The target is the bacterial protein GrpE: MEEEIKIEVLDKRRIKSADDTCDEAGDADLERTPTYVKQLEDKMEENDGRLKEYISAHKEKMAEMDKVRKRLEDDSQRRASDKFGELIAELFPVIDDFDRAIESAKEKSADDPLIKGVEMLRGRLFEALKKQGLEVIDCLDKPFDPEVATAVATIPVDEGDKVDMVVDQMAPGYKFGDRVLRPAMVRVGYKS

The starting binder is a 63-residue minibinder: KEPIRKEIRGILIRAITKLTKVAIKIIIRQQRRNNNDDDDDDDIREIIRALLQIIIILKRAVL

The predicted pose of the binder on its target:
């Protein structure tokens, strides 16, 4: 480690012929070589330590920059997904209209070919959305969870185990992954 | 019997209107974003194709 601190004193020894000029009185400081060599060794160790500190700080900064870059990428993807979800959510009233038409026909015992076509078209629309990650929120017969459902009414129940349970679902909810695009509209049981 | 079918037609006409509006919005958004997302573009094109097919079929059945 210290072998590279040799300075070019060799020229002075090679020029020491029989009449060595020794005119350089200022070179006496080199005769304090033990102190000067120690100072150079201390400087080299200090510089090596500072270099290691710089390398470590650089690695930490690079890791921090990678964290920031990943966060920015995740935020950008989340914003794009949020906007697409908003557009898809505008289709939910269409699905509701299909469901209302189908329900109306069933309540009147109407077996209408138009309704069969609507059922098929509803299925086609839902399958296309499902391929994009859409999931249906089904809360029926489960404890009411305000994160995925909205209670629009309460229904008196005689059974204590149905208190605070979803006893009726008026409209399904929809979500993409963990993001609820529309909560289910439900009726919750209460003890009268 | 006739009141039920009139009600169903009214519901479906509203659905056609809503569906057409959303399809237009998605198509416009697709054109604005159509730069370098080839795989996502295929999935979005599938949705657009399904919406247009549904609109055509539904209009012919109701109107």
């Amino acid at each position: 480690m210290e072998e590279e601190i040799k300075i070019e004193v060799l020229d002075k020894r090679r020029i020491k012929s029989a009449d060595d000029t020794c005119d350089e009185a200022g070179d006496a400081d080199l005769e304090r070589t033990p102190t000067y060599v120690k100072q150079l060794e201390d400087k080299m160790e200090e510089n090596d330590g500072r270099l290691k500190e710089y390398i470590s700080a650089h690695k930490e900064k690079m890791a921090e920059m990678d964290k920031v870059r990943k966060r920015l990428e995740d935020d950008s993807q989340r914003r794009a997904s949020d906007k697409f979800g908003e557009l898809i959510a505008e289709l939910f009233p269409v699905i509701d209209d299909f469901d209302r038409a189908i329900e109306s026909a069933k309540e009147k015992s109407a077996d209408d070919p138009l309704i069969k076509g609507v059922e098929m078209l509803r299925g086609r629309l839902f399958e296309a959305l499902k391929k994009q990650g859409l999931e249906v929120i089904d809360c029926l017969d489960k404890p009411f969870d305000p994160e995925v459902a909205t209670a629009v009414a309460t229904i008196p129940v005689d059974e204590g185990d149905k208190v605070d349970m979803v006893v009726d679902q008026m409209a399904p909810g929809y979500k993409f992954g963990d993001r609820v695009l529309r909560p289910a509209m439900v009726r919750v049981g209460y003890k009268s | 019997k006739e009141p039920i079918r009139k009600e169903i037609r009214g519901i479906l006409i509203r659905a056609i209107t809503k569906l057409t509006k959303v399809a237009i919005k998605i198509i416009i958004r697709q054109q604005r974003r159509n730069n370098n997302d080839d795989d996502d573009d295929d999935d979005i094109r599938e949705i657009i194709r399904a919406l247009l097919q549904i609109i055509i079929i539904l209009k012919r059945a109701v109107l």

The site is a largely helical surface of GrpE, where nonpolar residues such as F84, L87, L91, V94, F98, L114, L121 and L125 lie alongside the charged E90, D97, R100, D112 and K131. The binder meets it with two helices. Helix 1 runs from the target's D112 loop past F98 to L87, while helix 2 reaches from Q132 to L121. All structures and binding outcomes described here are computed, not measured.

## Design 1: L51F

With L51F in helix 2, binding is expected to fall far below that of the starting binder, which remains the running best. L51 rests against target L91. The phenylalanine keeps this contact and reaches target L125 and L129, but helix 1 changes partners: binder K18 moves its salt bridge from D97 to E90, L19 moves from V94 to L91, and I11 loses R100. The ring probably fits only by disturbing the other helix.

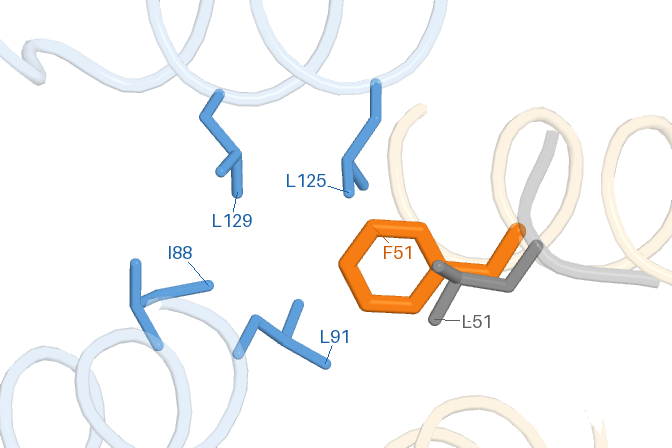
L51F is shown with the old side chain in gray, the new one in orange, and target I88, L91, L125 and L129 in blue. These views use one predicted model apiece and draw its polar contacts as dashes; a bond that most other predictions lack is treated as absent in the text.

## Design 2: K18W

Per the model, binding after K18W moves sharply downward from the running best. In helix 1, K18 lies against target P93 and V94 and forms a salt bridge with D97. Tryptophan replaces a flexible, charged chain with a broad, neutral ring that cannot make this ion pair. The variant has no reliable placement, so lost charge and added bulk both remain possible causes.

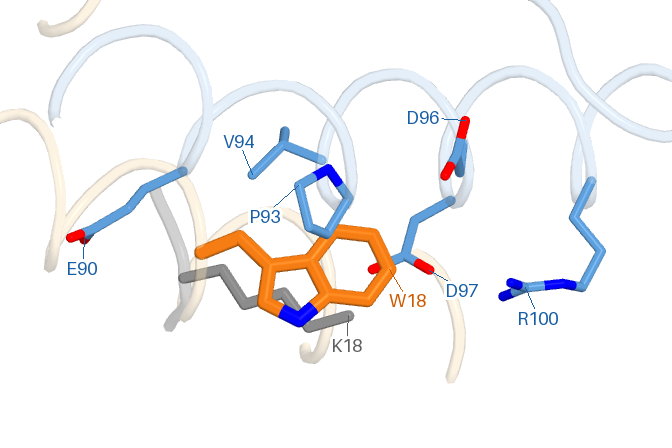
K18W is laid onto the earlier design's pose, near target E90, P93, V94 and D97.

## Design 3: I11Y

The I11Y binder is predicted to underperform the running best. I11, in helix 1, touches target D97, R100 and A101, whereas tyrosine keeps only R100 and A101. Elsewhere, binder E7 gains a hydrogen bond to target S104, R14 a salt bridge with D97, and I44 a contact with F84. These gains do not account for the decline; the compact isoleucine may simply fit better.

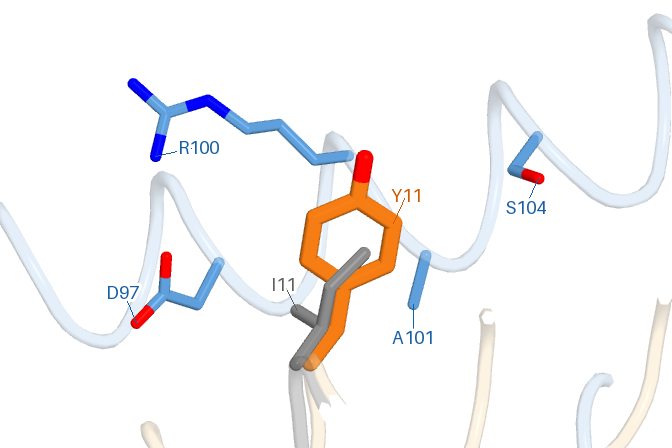
I11Y appears beside target D97, R100, A101 and S104.

## Design 4: Q53R

All told, the Q53R variant is predicted to bind much more weakly than the running best. Q53, in helix 2, only grazes target R124, and the arginine variant cannot be placed with confidence. Repulsion between the two positive side chains is a plausible cause, suggesting that even a marginal position is sensitive to nearby charge.

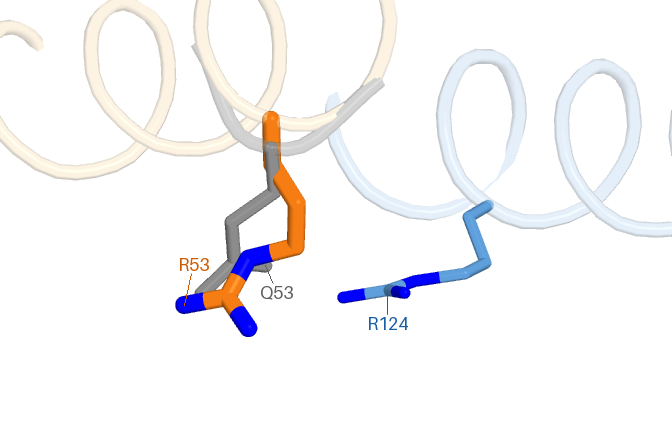
Q53R is shown with target R124.

## Design 5: R5M

Once R5M is made in helix 1, binding is expected to increase relative to the running best. R5 forms a salt bridge with D112 in the target loop. Methionine gives up that pairing but stays against D112 and also meets target L114. An exposed ion pair often contributes little because water solvates both partners well, so covering the leucine may be worth more. R5M is carried forward in the new running best.

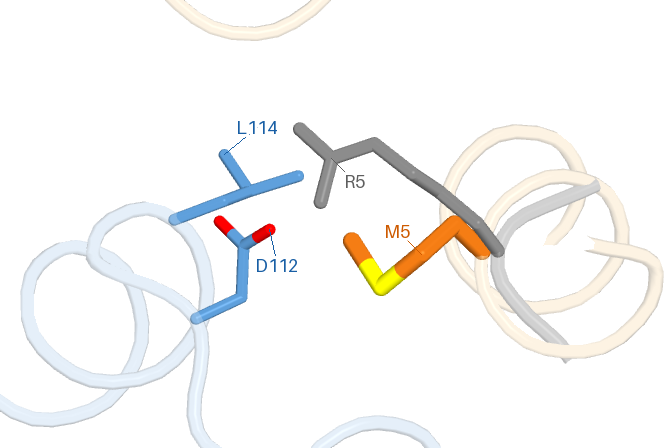
R5M appears with target D112 and L114.

## Design 6: V22G

Modelled binding after V22G drops steeply from the running best. V22, in helix 1, sits against target E90 and L91, and the glycine variant yields no dependable complex. Glycine removes the side chain that covers L91 and also makes a helix more costly to form. Either effect could contribute.

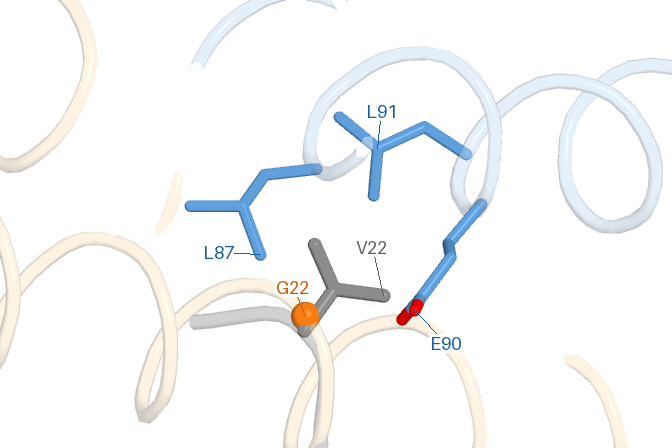
V22G is shown opposite target L87, E90 and L91.

## Design 7: I11E

Assessed computationally, the I11E binder falls far short of the running best. Binder I11 here contacts target D97 and A101, while the variant's position is uncertain. Glutamate would set a negative charge beside D97 and offer less nonpolar surface to A101. Taken with I11Y, this suggests a preference for an aliphatic side chain of moderate size.

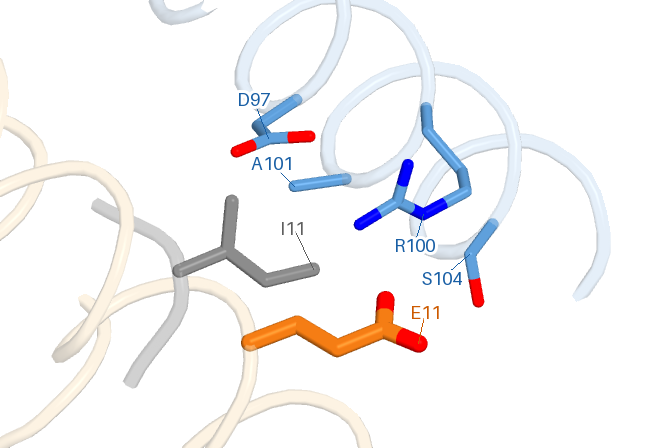
I11E is drawn with target D97, R100, A101 and S104.

## Design 8: L19F

Overall, the L19F variant is expected to bind far more weakly than the running best. L19, in helix 1, leans on target V94, and no trustworthy arrangement emerges with phenylalanine. Both residues are hydrophobic, so shape is the likelier difficulty: a rigid, flat ring may not settle into the space that leucine occupies.

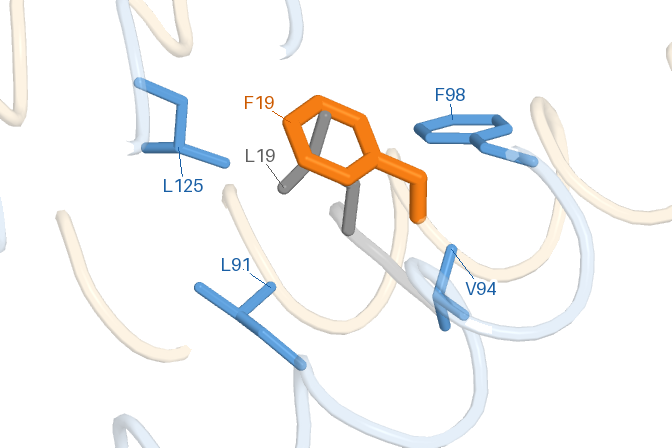
L19F is shown among target L91, V94, F98 and L125.

## Design 9: E46Y

With E46Y in helix 2, binding is expected to stay about level with the running best. E46 lies against target K131 and forms a salt bridge with it. Tyrosine loses the ion pair but touches both K131 and A128, and binder I47 also reaches A128. The added packing appears to offset the lost charge. The running best keeps E46.

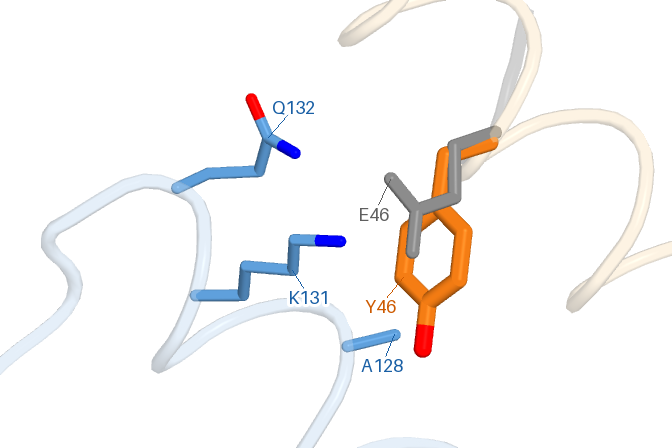
E46Y appears beside target A128, K131 and Q132.

## Design 10: V22E

Per the model, V22E moves binding far below the running best. The binder's valine contacts target E90 and L91, whereas the glutamate variant finds no convincing placement. A carboxylate here would probably be repelled by E90 and partly shielded from water by L91. Along with V22G, this points to a need for nonpolar volume at the position.

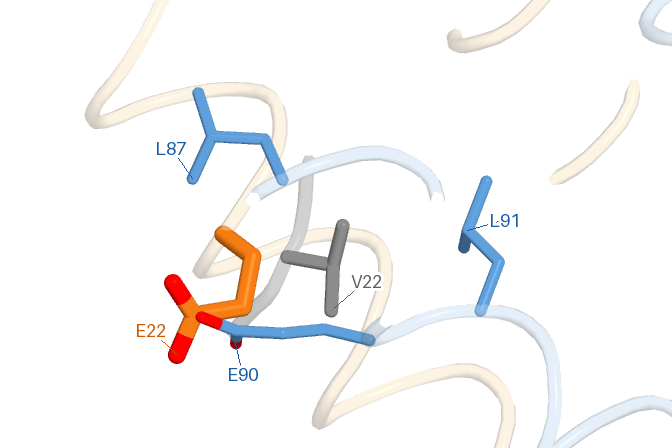
V22E is laid onto the earlier design's pose, with target L87, E90 and L91.

## Design 11: L51K

The L51K binder is predicted to underperform the running best by a wide margin. Lysine would bring a charge to the spot where binder L51 meets target L91, presumably at a high cost in lost hydration, although the variant's contacts cannot be established. Since phenylalanine also fares poorly, both the size and the nonpolar character of leucine seem to matter.

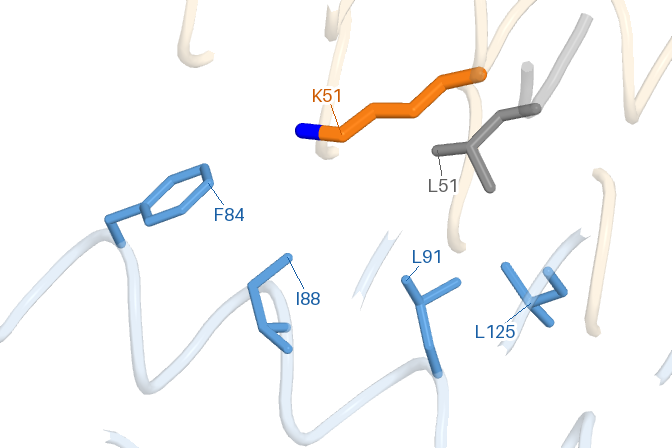
L51K is laid onto the earlier design's pose, among target F84, I88, L91 and L125.

## Design 12: A15I

All told, the A15I variant is computed to bind more weakly than the running best. A15, in helix 1, touches target D97 and F98. Isoleucine has the same partners, but binder L12, one turn away, loses its contact with F98. The larger, branched side chain may prop the helices apart where alanine lets them approach closely.

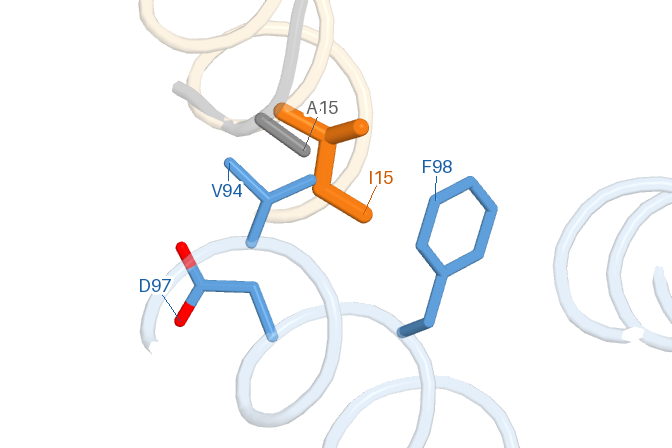
A15I is shown with target V94, D97 and F98.

## Design 13: I54F

Once I54F is made in helix 2, binding is expected to decrease greatly relative to the running best. I54 meets target L121, R124 and L125; phenylalanine keeps the leucines and exchanges R124 for F98 and R122. In helix 1, binder I16 and L19 gain target F98 and I26 gains L91, but I8 loses I115, and I11 and A15 lose D97. As with L51F, a larger ring on helix 2 seems to unsettle helix 1, despite the new contacts.

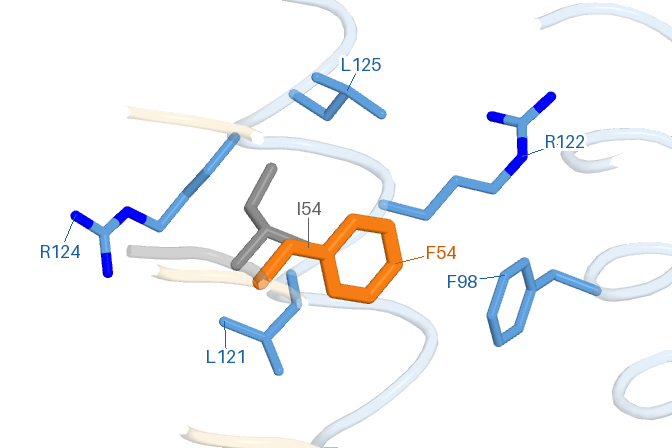
I54F appears among target F98, L121, R122, R124 and L125.

## Design 14: I44M

Modelled binding after I44M moves upward from the running best. I44, in helix 2, hardly reaches target F84, whereas methionine settles against it. A longer, flexible chain with a polarizable sulfur suits an aromatic neighbour, which may explain the gain. Elsewhere, binder I8 picks up target A101 and binder I4 loses K108. I44M joins R5M in the running best.

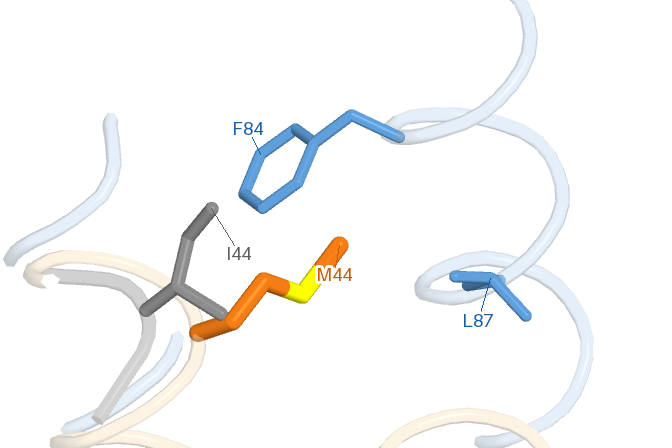
I44M is shown with target F84 and L87.

## Design 15: A15N

Assessed in the model, the A15N binder underperforms the running best, in which A15 touches target D97. Asparagine keeps that contact, adds a hydrogen bond to D97 and reaches V94. Meanwhile binder I8 loses target S104 and A105, and I4 gains S104. Both larger residues tried at position 15 cost packing elsewhere on helix 1, suggesting that small size matters more here than a hydrogen bond.

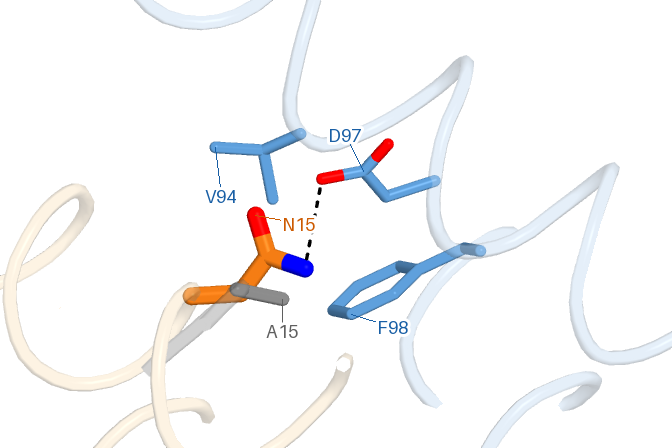
A15N is drawn beside target V94, D97 and F98.

## Design 16: I57A

On balance, the I57A variant is predicted to bind about as well as the running best. I57, in helix 2, touches target L121, and alanine still does. The extra carbons seem to add little, perhaps because binder I54 and L58 also cover L121. The running best keeps I57.

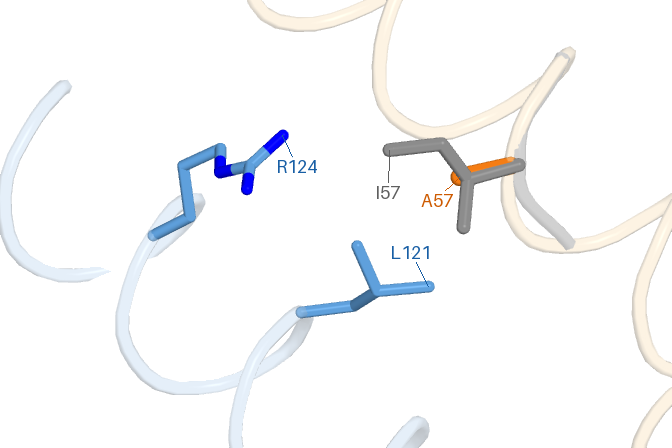
I57A is shown with target L121 and R124.

## What GrpE asks of a binder

The best design overall is R5M+I44M, which has a confidently modelled interface and is predicted to bind far better than the start: KEPIMKEIRGILIRAITKLTKVAIKIIIRQQRRNNNDDDDDDDMREIIRALLQIIIILKRAVL

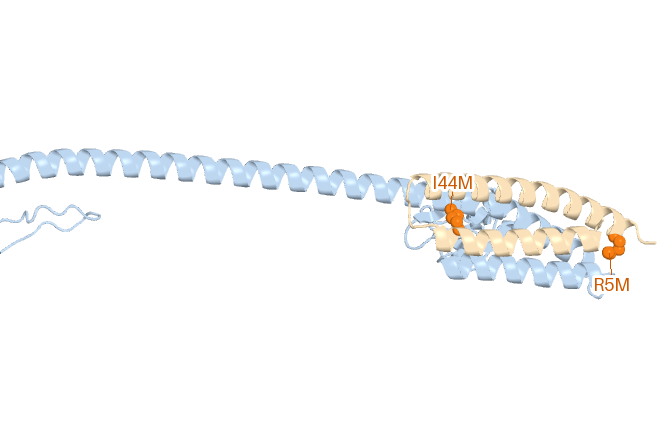
The whole final complex shows the target in pale blue and the binder in pale orange, with the side chains changed by R5M+I44M as orange spheres.

The predictions favor an aliphatic core of closely matched size. On helix 1, binder I11 meets target A101, L19 meets V94, and V22 meets L91. On helix 2, L51 meets L91, and I54 meets L121 and L125. Binder position 15 does best as a small alanine, and position 18 as a lysine paired with target D97. Binder L12 and L58 cover target F98 and K25 pairs with E90, though these positions are untested.

The predicted gains lie toward the ends of the interface, where flexible methionines at binder positions 5 and 44 reach target L114 and F84. Binder positions 46 and 57 are more permissive, accepting tyrosine and alanine respectively.

The predictions disfavor the aromatic replacements tried at binder positions 11, 18, 19, 51 and 54, glycine at 22, and lysine at 51. They also disfavor like charges facing each other, whether glutamate near target E90 or D97 or arginine near R124. The favored binder extends its nonpolar packing at the margins while preserving the fit of the core.